Substitutions in a nanobody directed at PTS fructose transporter subunit IIB

The target was PTS fructose transporter subunit IIB from the Terrabacteria group.

Target sequence: MKIVAITSCATGIAHTYMAAEAIKKICKQKGHECKVEMQGALGIEDKLKDVDIKEADIIVFANDVGISKIERFDAYKDKIRKLTPHAVIQNPSIIFEE

Starting nanobody, numbered sequentially along the chain: EVQLVESGGGVVQPGGSLRLSCAASGFTGPPEYVYWYRQAAGIERELIAAILIGDRIRYVDSVKGRFTISRDNSENTMYLQMNSLRAEDTGLYYCATEDVSPDGESTFYWGQGTLVTVSS

The two are predicted to dock like this:
């Protein structure tokens, strides 16, 4: 599968990056392709391209605060899984659950 | 008690260099999350450099290539090497660390700040 995610937390630091690492790790363990955009205090990192979003099987929002440029996902709402950074950090396999 | 004490600030001409130090005490081990913030007059404190989980290093674009964050765990000290300084780099510089509990709650520890002035 192809997984894309956005991580964002209230401080924009530890939980944003921890959630991104947790998602990348579980995807690698299960043999999935994975790209994670981090929207943190240091700006947007590893920004998803339009093709990444289009080709994704699952789109994960692991966020406590609003996501910048969320309109990129308007055509793909049926693939979006809305979670929190904490939930993903504690149990990353929830990204695969409905 | 956890304490962070910054040093190394001062007055420097544009194009100059400074090395900031942050002495840490009261931690049970080396902090995993090390941050440098700066605050210019009338502006909110901004994160400019970080050492993150897995020793990954990140910078805000305005300092990338000019500043280097580092640490020496044997001296329990964190550093910010600042090169090619510009007037816009003037401000109060803070080191910070973040302790994340098993519950996922985070606690920040802050230094008092060290002043860097870049002027002719």
């Amino acid at each position: 599968m192809k997984i894309v995610a956005i991580t964002s937390c209230a401080t924009g630091i530890a939980h944003t990056y921890m959630a991104a690492e947790a998602i990348k790790k579980i995807c690698k363990q299960k043999g999935h392709e994975c790209k994670v955009e981090m929207q943190g205090a240091l700006g947007i990192e590893d920004k998803l391209k339009d093709v990444d979003i289009k080709e994704a099987d699952i789109i994960v929002f692991a966020n406590d605060v609003g996501i910048s440029k969320i309109e990129r996902f308007d055509a793909y709402k049926d693939k979006i899984r809305k979670l929190t950074p904490h939930a993903v950090i504690q149990n990353p396999s929830i990204i695969f659950e409905e | 008690e956890v304490q962070l004490v910054e040093s190394g600030g001062g007055v420097v001409q544009p194009g100059g260099s400074l090395r900031l130090s942050c002495a840490a005490s009261g931690f049970t081990g080396p902090p995993e999350y090390v941050y440098w913030y700066r605050q210019a007059a009338g502006i909110e404190r901004e994160l400019i450099a970080a050492i993150l989980i897995g020793d990954r290093i990140r910078y805000v674009d305005s300092v990338k290539g000019r500043f280097t964050i580092s640490r020496d765990n044997s001296e329990n000290t964190m550093y910010l090497q600042m090169n090619s300084l510009r007037a816009e780099d003037t401000g109060l510089y803070y080191c910070a660390t973040e302790d994340v509990s098993p519950d996922g709650e985070s606690t920040f520890y802050w230094g008092q700040g060290t002043l860097v002035t870049v002027s002719s």

The structures and binding effects described here were model predictions, and experiments might show something different.

The first candidate carried G29F in CDR1, where the glycine had no assignable contacts because the starting nanobody could not be placed reliably on the target. With G29F included, the binder was predicted to track the starting sequence closely. Its placement stayed uncertain, and the starting nanobody remained the parent sequence, the best design so far and the basis for the next candidate.

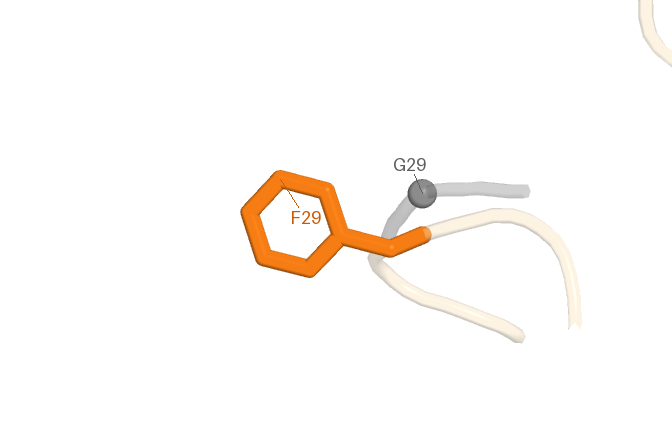
G29F, with the old side chain gray and the new one orange; target residues, blue in close-ups, were too distant to draw. Here and below, any dashes link polar atoms that lie close in one sampled model; some don't hold up in repeat predictions, and the text doesn't count them.

E98N exchanged a CDR3 glutamate of unknown contacts for a shorter, neutral amide. Set against the parent sequence, it underperformed in the prediction and was dropped. No dependable binding geometry emerged to explain the decline.

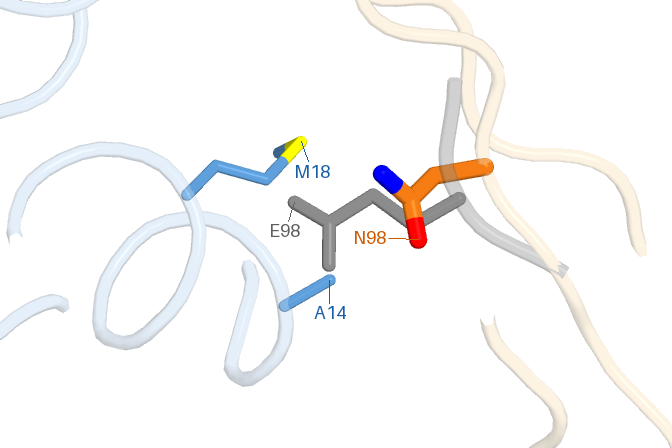
E98N, with the old binder laid onto the new pose, beside target A14 and M18.

L52I+R56V put β-branched side chains at two CDR2 positions with no established partners. The variant showed essentially unchanged predicted binding. It too lacked a settled orientation, and neither substitution was kept.

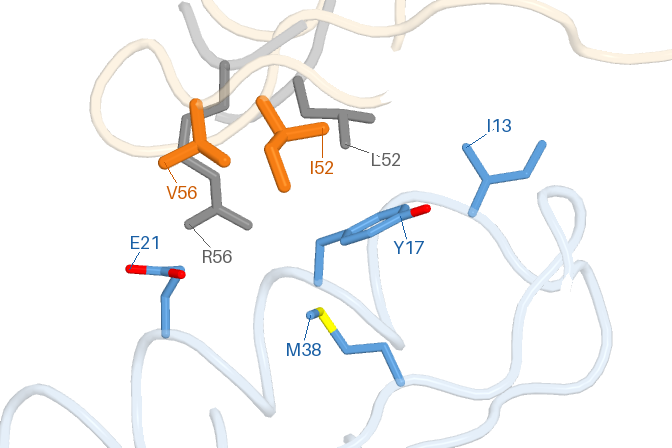
L52I+R56V with target I13, Y17, E21 and M38.

R56Y replaced the same CDR2 arginine with an aromatic residue. In silico, affinity was on par with that of the parent sequence. The ring could not be assigned a partner, and the arginine stayed.

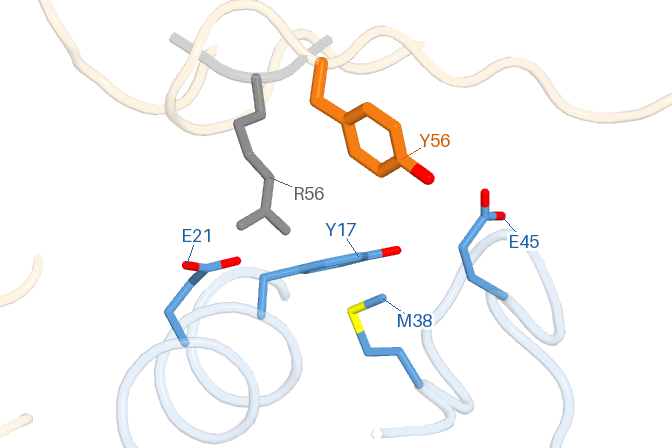
R56Y with target Y17, E21, M38 and E45.

R56V was then made alone. With this valine on the binder, computed affinity roughly matched that of the parent sequence, which was retained. The complex was still ill defined, so the tolerance of position 56 said little about its role in a formed interface.

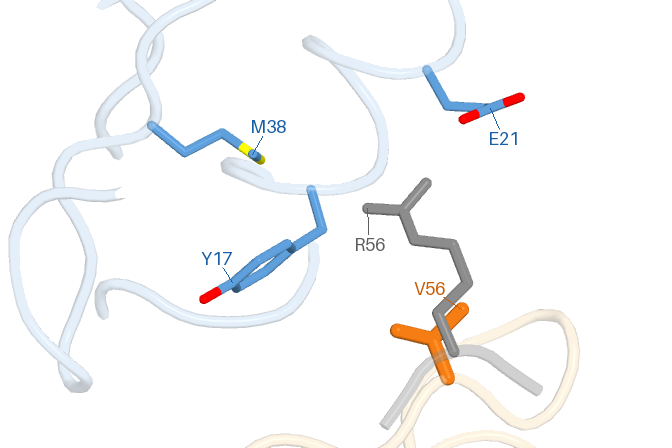
R56V with target Y17, E21 and M38.

Y33M traded a CDR1 tyrosine, also without known contacts, for a flexible thioether. As a result, predicted affinity was neither gained nor lost. The binder again found no reliable position, and the tyrosine was kept.

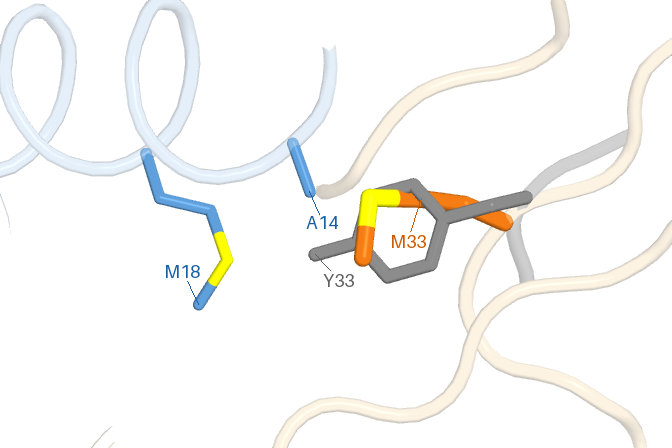
Y33M with target A14 and M18.

V100W put a bulky indole in place of a CDR3 valine whose neighbors were undetermined. As long as it carried V100W, the binder was expected to underperform the parent sequence. Without a trustworthy complex the cause could not be traced, and the substitution was discarded.

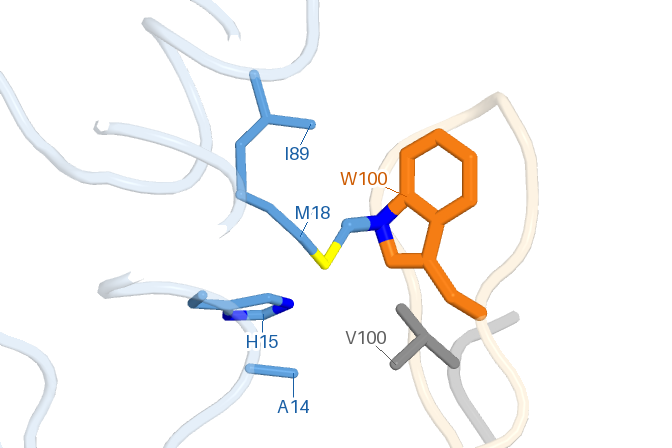
V100W with target A14, H15, M18 and I89.

G104L added an aliphatic side chain at a CDR3 glycine that had no defined contacts. This candidate outperformed the parent sequence in the prediction and took its place. The nanobody now had a credible pose, in which L104 made a backbone hydrogen bond to target H15 and packed against the helical target residues H86, I89 and Q90. Leucine probably supplied an anchor by burying nonpolar surface that glycine lacked, and it may also have restricted the motion of the loop.

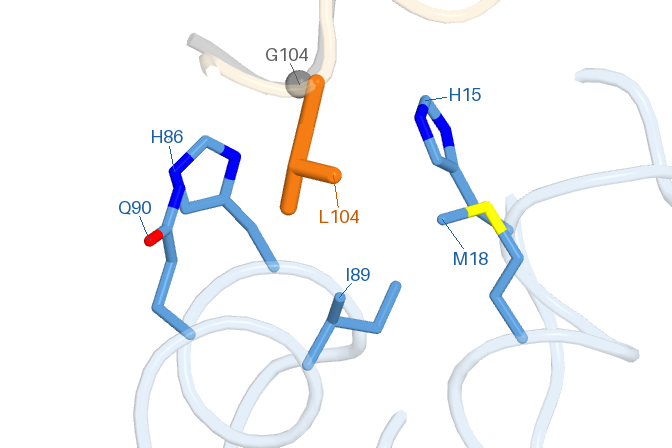
G104L with target H15, M18, H86, I89 and Q90.

I53L altered the branching of a CDR2 residue that rested on target Y17. The variant showed about the same modelled binding and was not adopted. L53 held no persistent contact, and binder R56 lost a salt bridge to target E21, which suggested that neither interaction had contributed much.

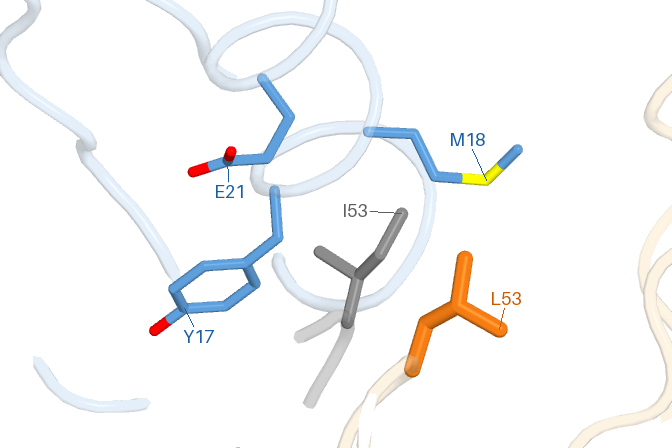
I53L with target Y17, M18 and E21.

G54D+R58M changed two CDR2 residues: G54 had no lasting contact, whereas R58 lay against target L42 and E45 and formed a salt bridge with the latter. In silico, affinity improved greatly, and the pair joined G104L in the parent sequence. M58 kept the packing on L42 and E45 and also reached target Y17. D54 paired with target K25, although it sat near the like charge of target E21. Binder R56 gained packing on target M38 and a salt bridge to target D46. Methionine plausibly suited this partly nonpolar surface while neighboring residues handled the charges, but the shares of the two substitutions could not be separated.

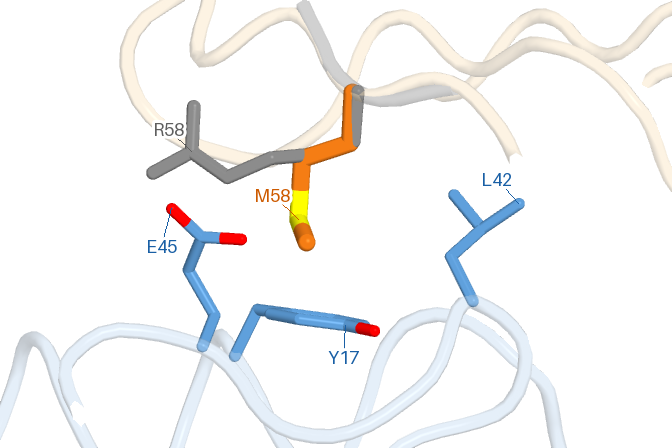
R58M with target Y17, L42 and E45.

I53S+V100I shrank a CDR2 residue that now touched target Y17, M18 and E21, and enlarged a CDR3 residue that touched target H15 and M18. With both on the binder, predicted affinity decreased, and the parent sequence stood. S53 only grazed Y17, while I100 met target A14 and M18. Binder Y33, L47 and D54 gained contacts, but R56 left target M38, M58 left target Y17, and E98 lost a hydrogen bond to the backbone of target I13. Since V100W had also fared worse, extra bulk at position 100 may have been unwelcome, though the serine could equally have contributed.

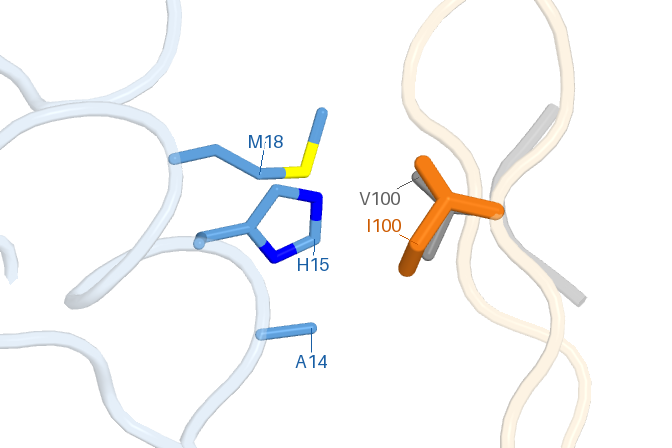
V100I with target A14, H15 and M18.

Y35R introduced a charge where a CDR1 tyrosine packed against target I13. As a result, much of the predicted affinity was lost, and the candidate was rejected. The binder could no longer be placed with confidence. A flat ring can cover an isoleucine, whereas arginine probably brought a strongly hydrated group to a nonpolar patch with nothing to compensate it.

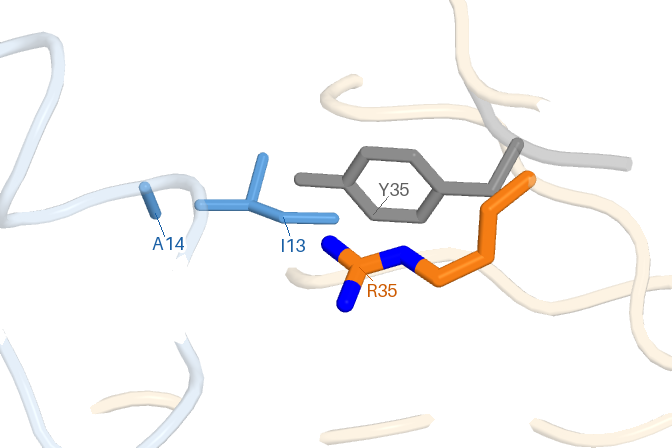
Y35R with target I13 and A14.

Y33F+F108V removed the hydroxyl from a ring lying on target A14 and M18 and shortened a CDR3 residue lying on target I13. The variant showed far poorer predicted binding and was set aside. F33 kept the same partners, but V108 made no stable contact. Binder E98 gained target A14, while R56 lost target M38 and V100 lost target H15. Loss of aromatic cover over I13 was a plausible cause, although a cost from the missing hydroxyl could not be excluded.

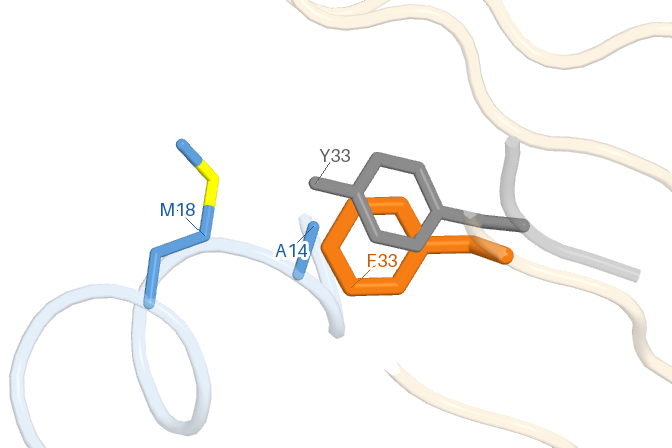
Y33F with target A14 and M18.

L52T placed a smaller, more polar residue where a CDR2 leucine leaned on target Y17. In silico, affinity improved over the parent sequence, and L52T was carried forward. T52 still touched Y17, and binder Y33 now did too. Binder Y35 gained packing on target G12 and a hydrogen bond to the backbone of target I13. In exchange, binder L47 left I13, and I53 left target Y17 and M18. The smaller side chain apparently let the CDR1 tyrosines settle more favorably, which may have outweighed the lost packing.

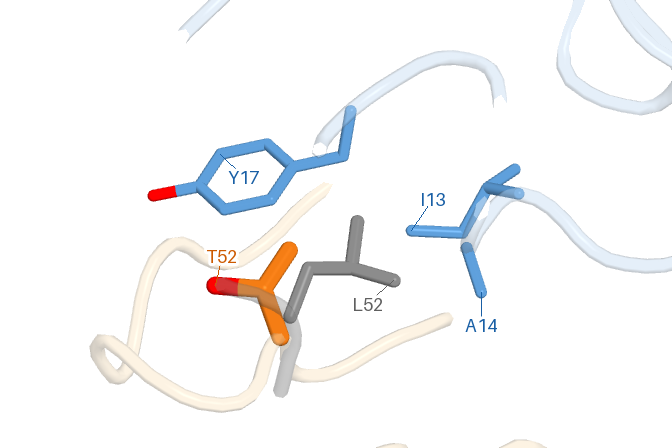
L52T with target I13, A14 and Y17.

Y33H+L104I altered both the tyrosine on target A14 and Y17 and the leucine that engaged target H15, H86, I89 and Q90. With this pair on the binder, computed affinity fell far below that of the parent sequence, and neither was kept. No reliable pose remained. Histidine is smaller and more polar than tyrosine, and isoleucine branches closer to the backbone than leucine, so either might have spoiled a close fit.

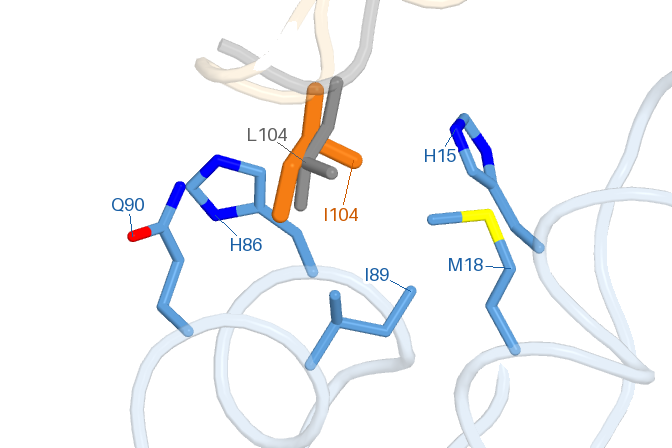
L104I with target H15, M18, H86, I89 and Q90.

Y33F+M58R took the hydroxyl from the same tyrosine and restored arginine where methionine now contacted target I13, Y17, M38 and E45. As a result, predicted affinity dropped sharply, and the parent sequence was retained. F33 kept target A14 and Y17 and added M18. R58 formed a salt bridge with E45 but touched nothing else, while binder K64 lost its own bridge to E45 and D54 lost its hydrogen bond and packing with Y17. Arginine seemed to surrender broad packing merely to replace one ion pair with another. However, Y33F had also been present in an earlier large loss, so the blame could not be assigned to position 58 alone.

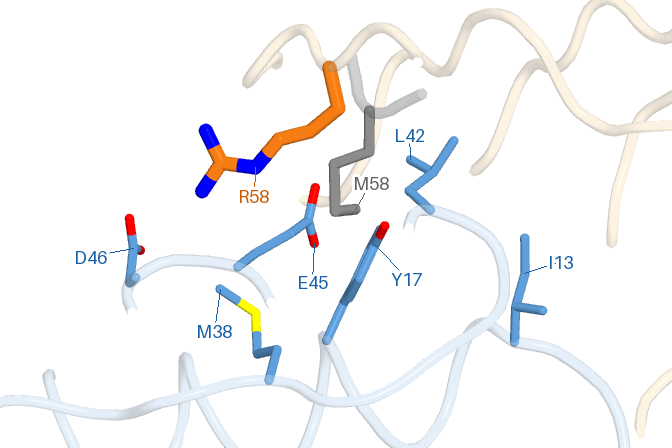
M58R with target I13, Y17, M38, L42, E45 and D46.

Y59R replaced a CDR2 tyrosine that only brushed target L42 and E45. With Y59R included, the binder was expected to track the parent sequence closely, and it was not adopted. R59 was just as marginal, although binder V60 gained a contact with L42. The position probably lay too near the rim for this exchange to matter.

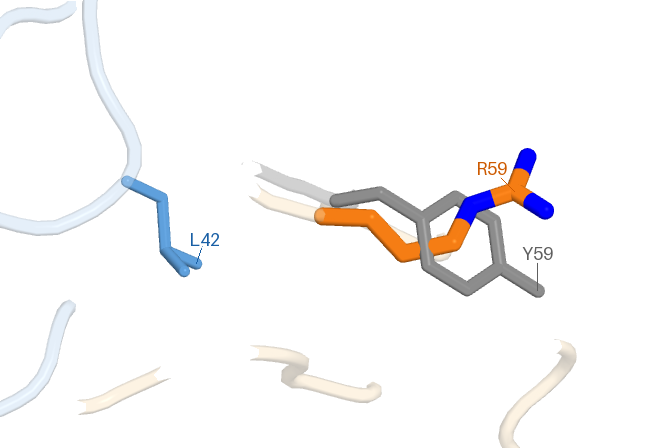
Y59R with target L42.

Y33A+Y35F removed the ring that covered target A14 and Y17, and took the hydroxyl from the tyrosine that packed on target G12 and I13 and hydrogen bonded to the I13 backbone. Against the parent sequence, the candidate underperformed by a large predicted margin and was dropped. A33 and F35 each touched only I13, and the hydrogen bond was gone. Binder E32, M58 and E98 picked up contacts, but L47 left target A41, A50 left target I13, and D54 lost its hydrogen bond to target Y17. Lost ring packing and lost hydrogen bonding were both likely contributors, in unknown proportion.

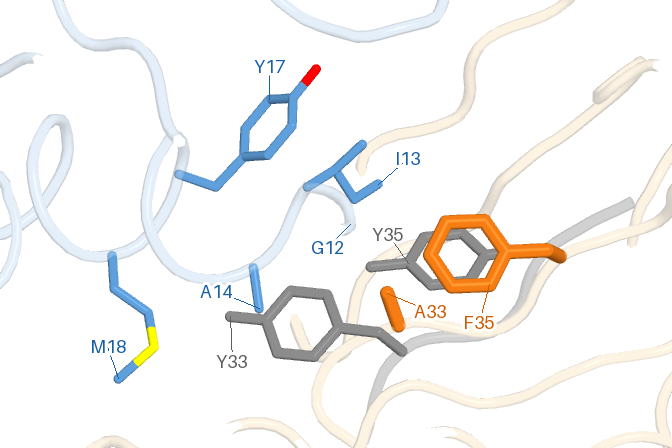
Y33A+Y35F with target G12, I13, A14, Y17 and M18.

The best design overall carried L52T+G54D+R58M+G104L. It had a confidently modelled interface and was predicted to bind far better than the starting nanobody.

Final sequence: EVQLVESGGGVVQPGGSLRLSCAASGFTGPPEYVYWYRQAAGIERELIAAITIDDRIMYVDSVKGRFTISRDNSENTMYLQMNSLRAEDTGLYYCATEDVSPDLESTFYWGQGTLVTVSS

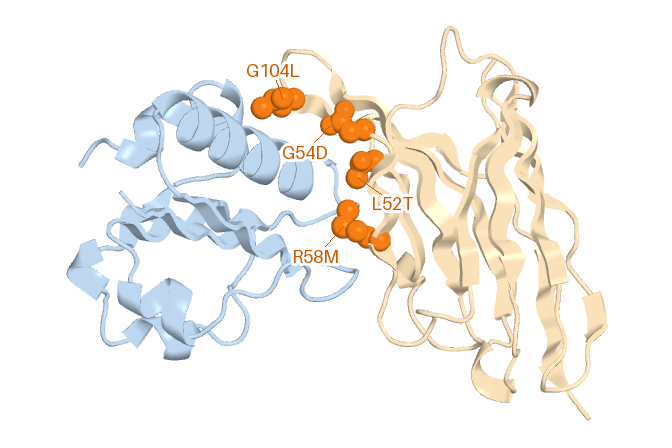
The final complex, with the target pale blue, the binder pale orange and the side chains that differ from the start as orange spheres.

The predictions favored a binder that covered the target's nonpolar surface around I13, A14, Y17 and M18 and anchored CDR3 against target H86, I89 and Q90 through leucine at position 104. They favored tyrosine at binder position 35, with its packing and hydrogen bond at I13, and a compact threonine at 52 beside Y17. On the evidence of paired substitutions, they also favored tyrosine at 33, phenylalanine at 108, and methionine at 58 together with aspartate at 54, which ended up hydrogen bonded to Y17. Binder R56 and K64 supplied positive charge opposite the acidic target loop bearing E45 and D46.

The predictions disfavored arginine at binder position 35 and, less conclusively, asparagine at 98, residues larger than valine at 100, and combinations that trimmed the aromatic residues, returned arginine to 58 or put isoleucine at 104. Leucine at 53 and arginine at 59 were tolerated but brought no predicted gain.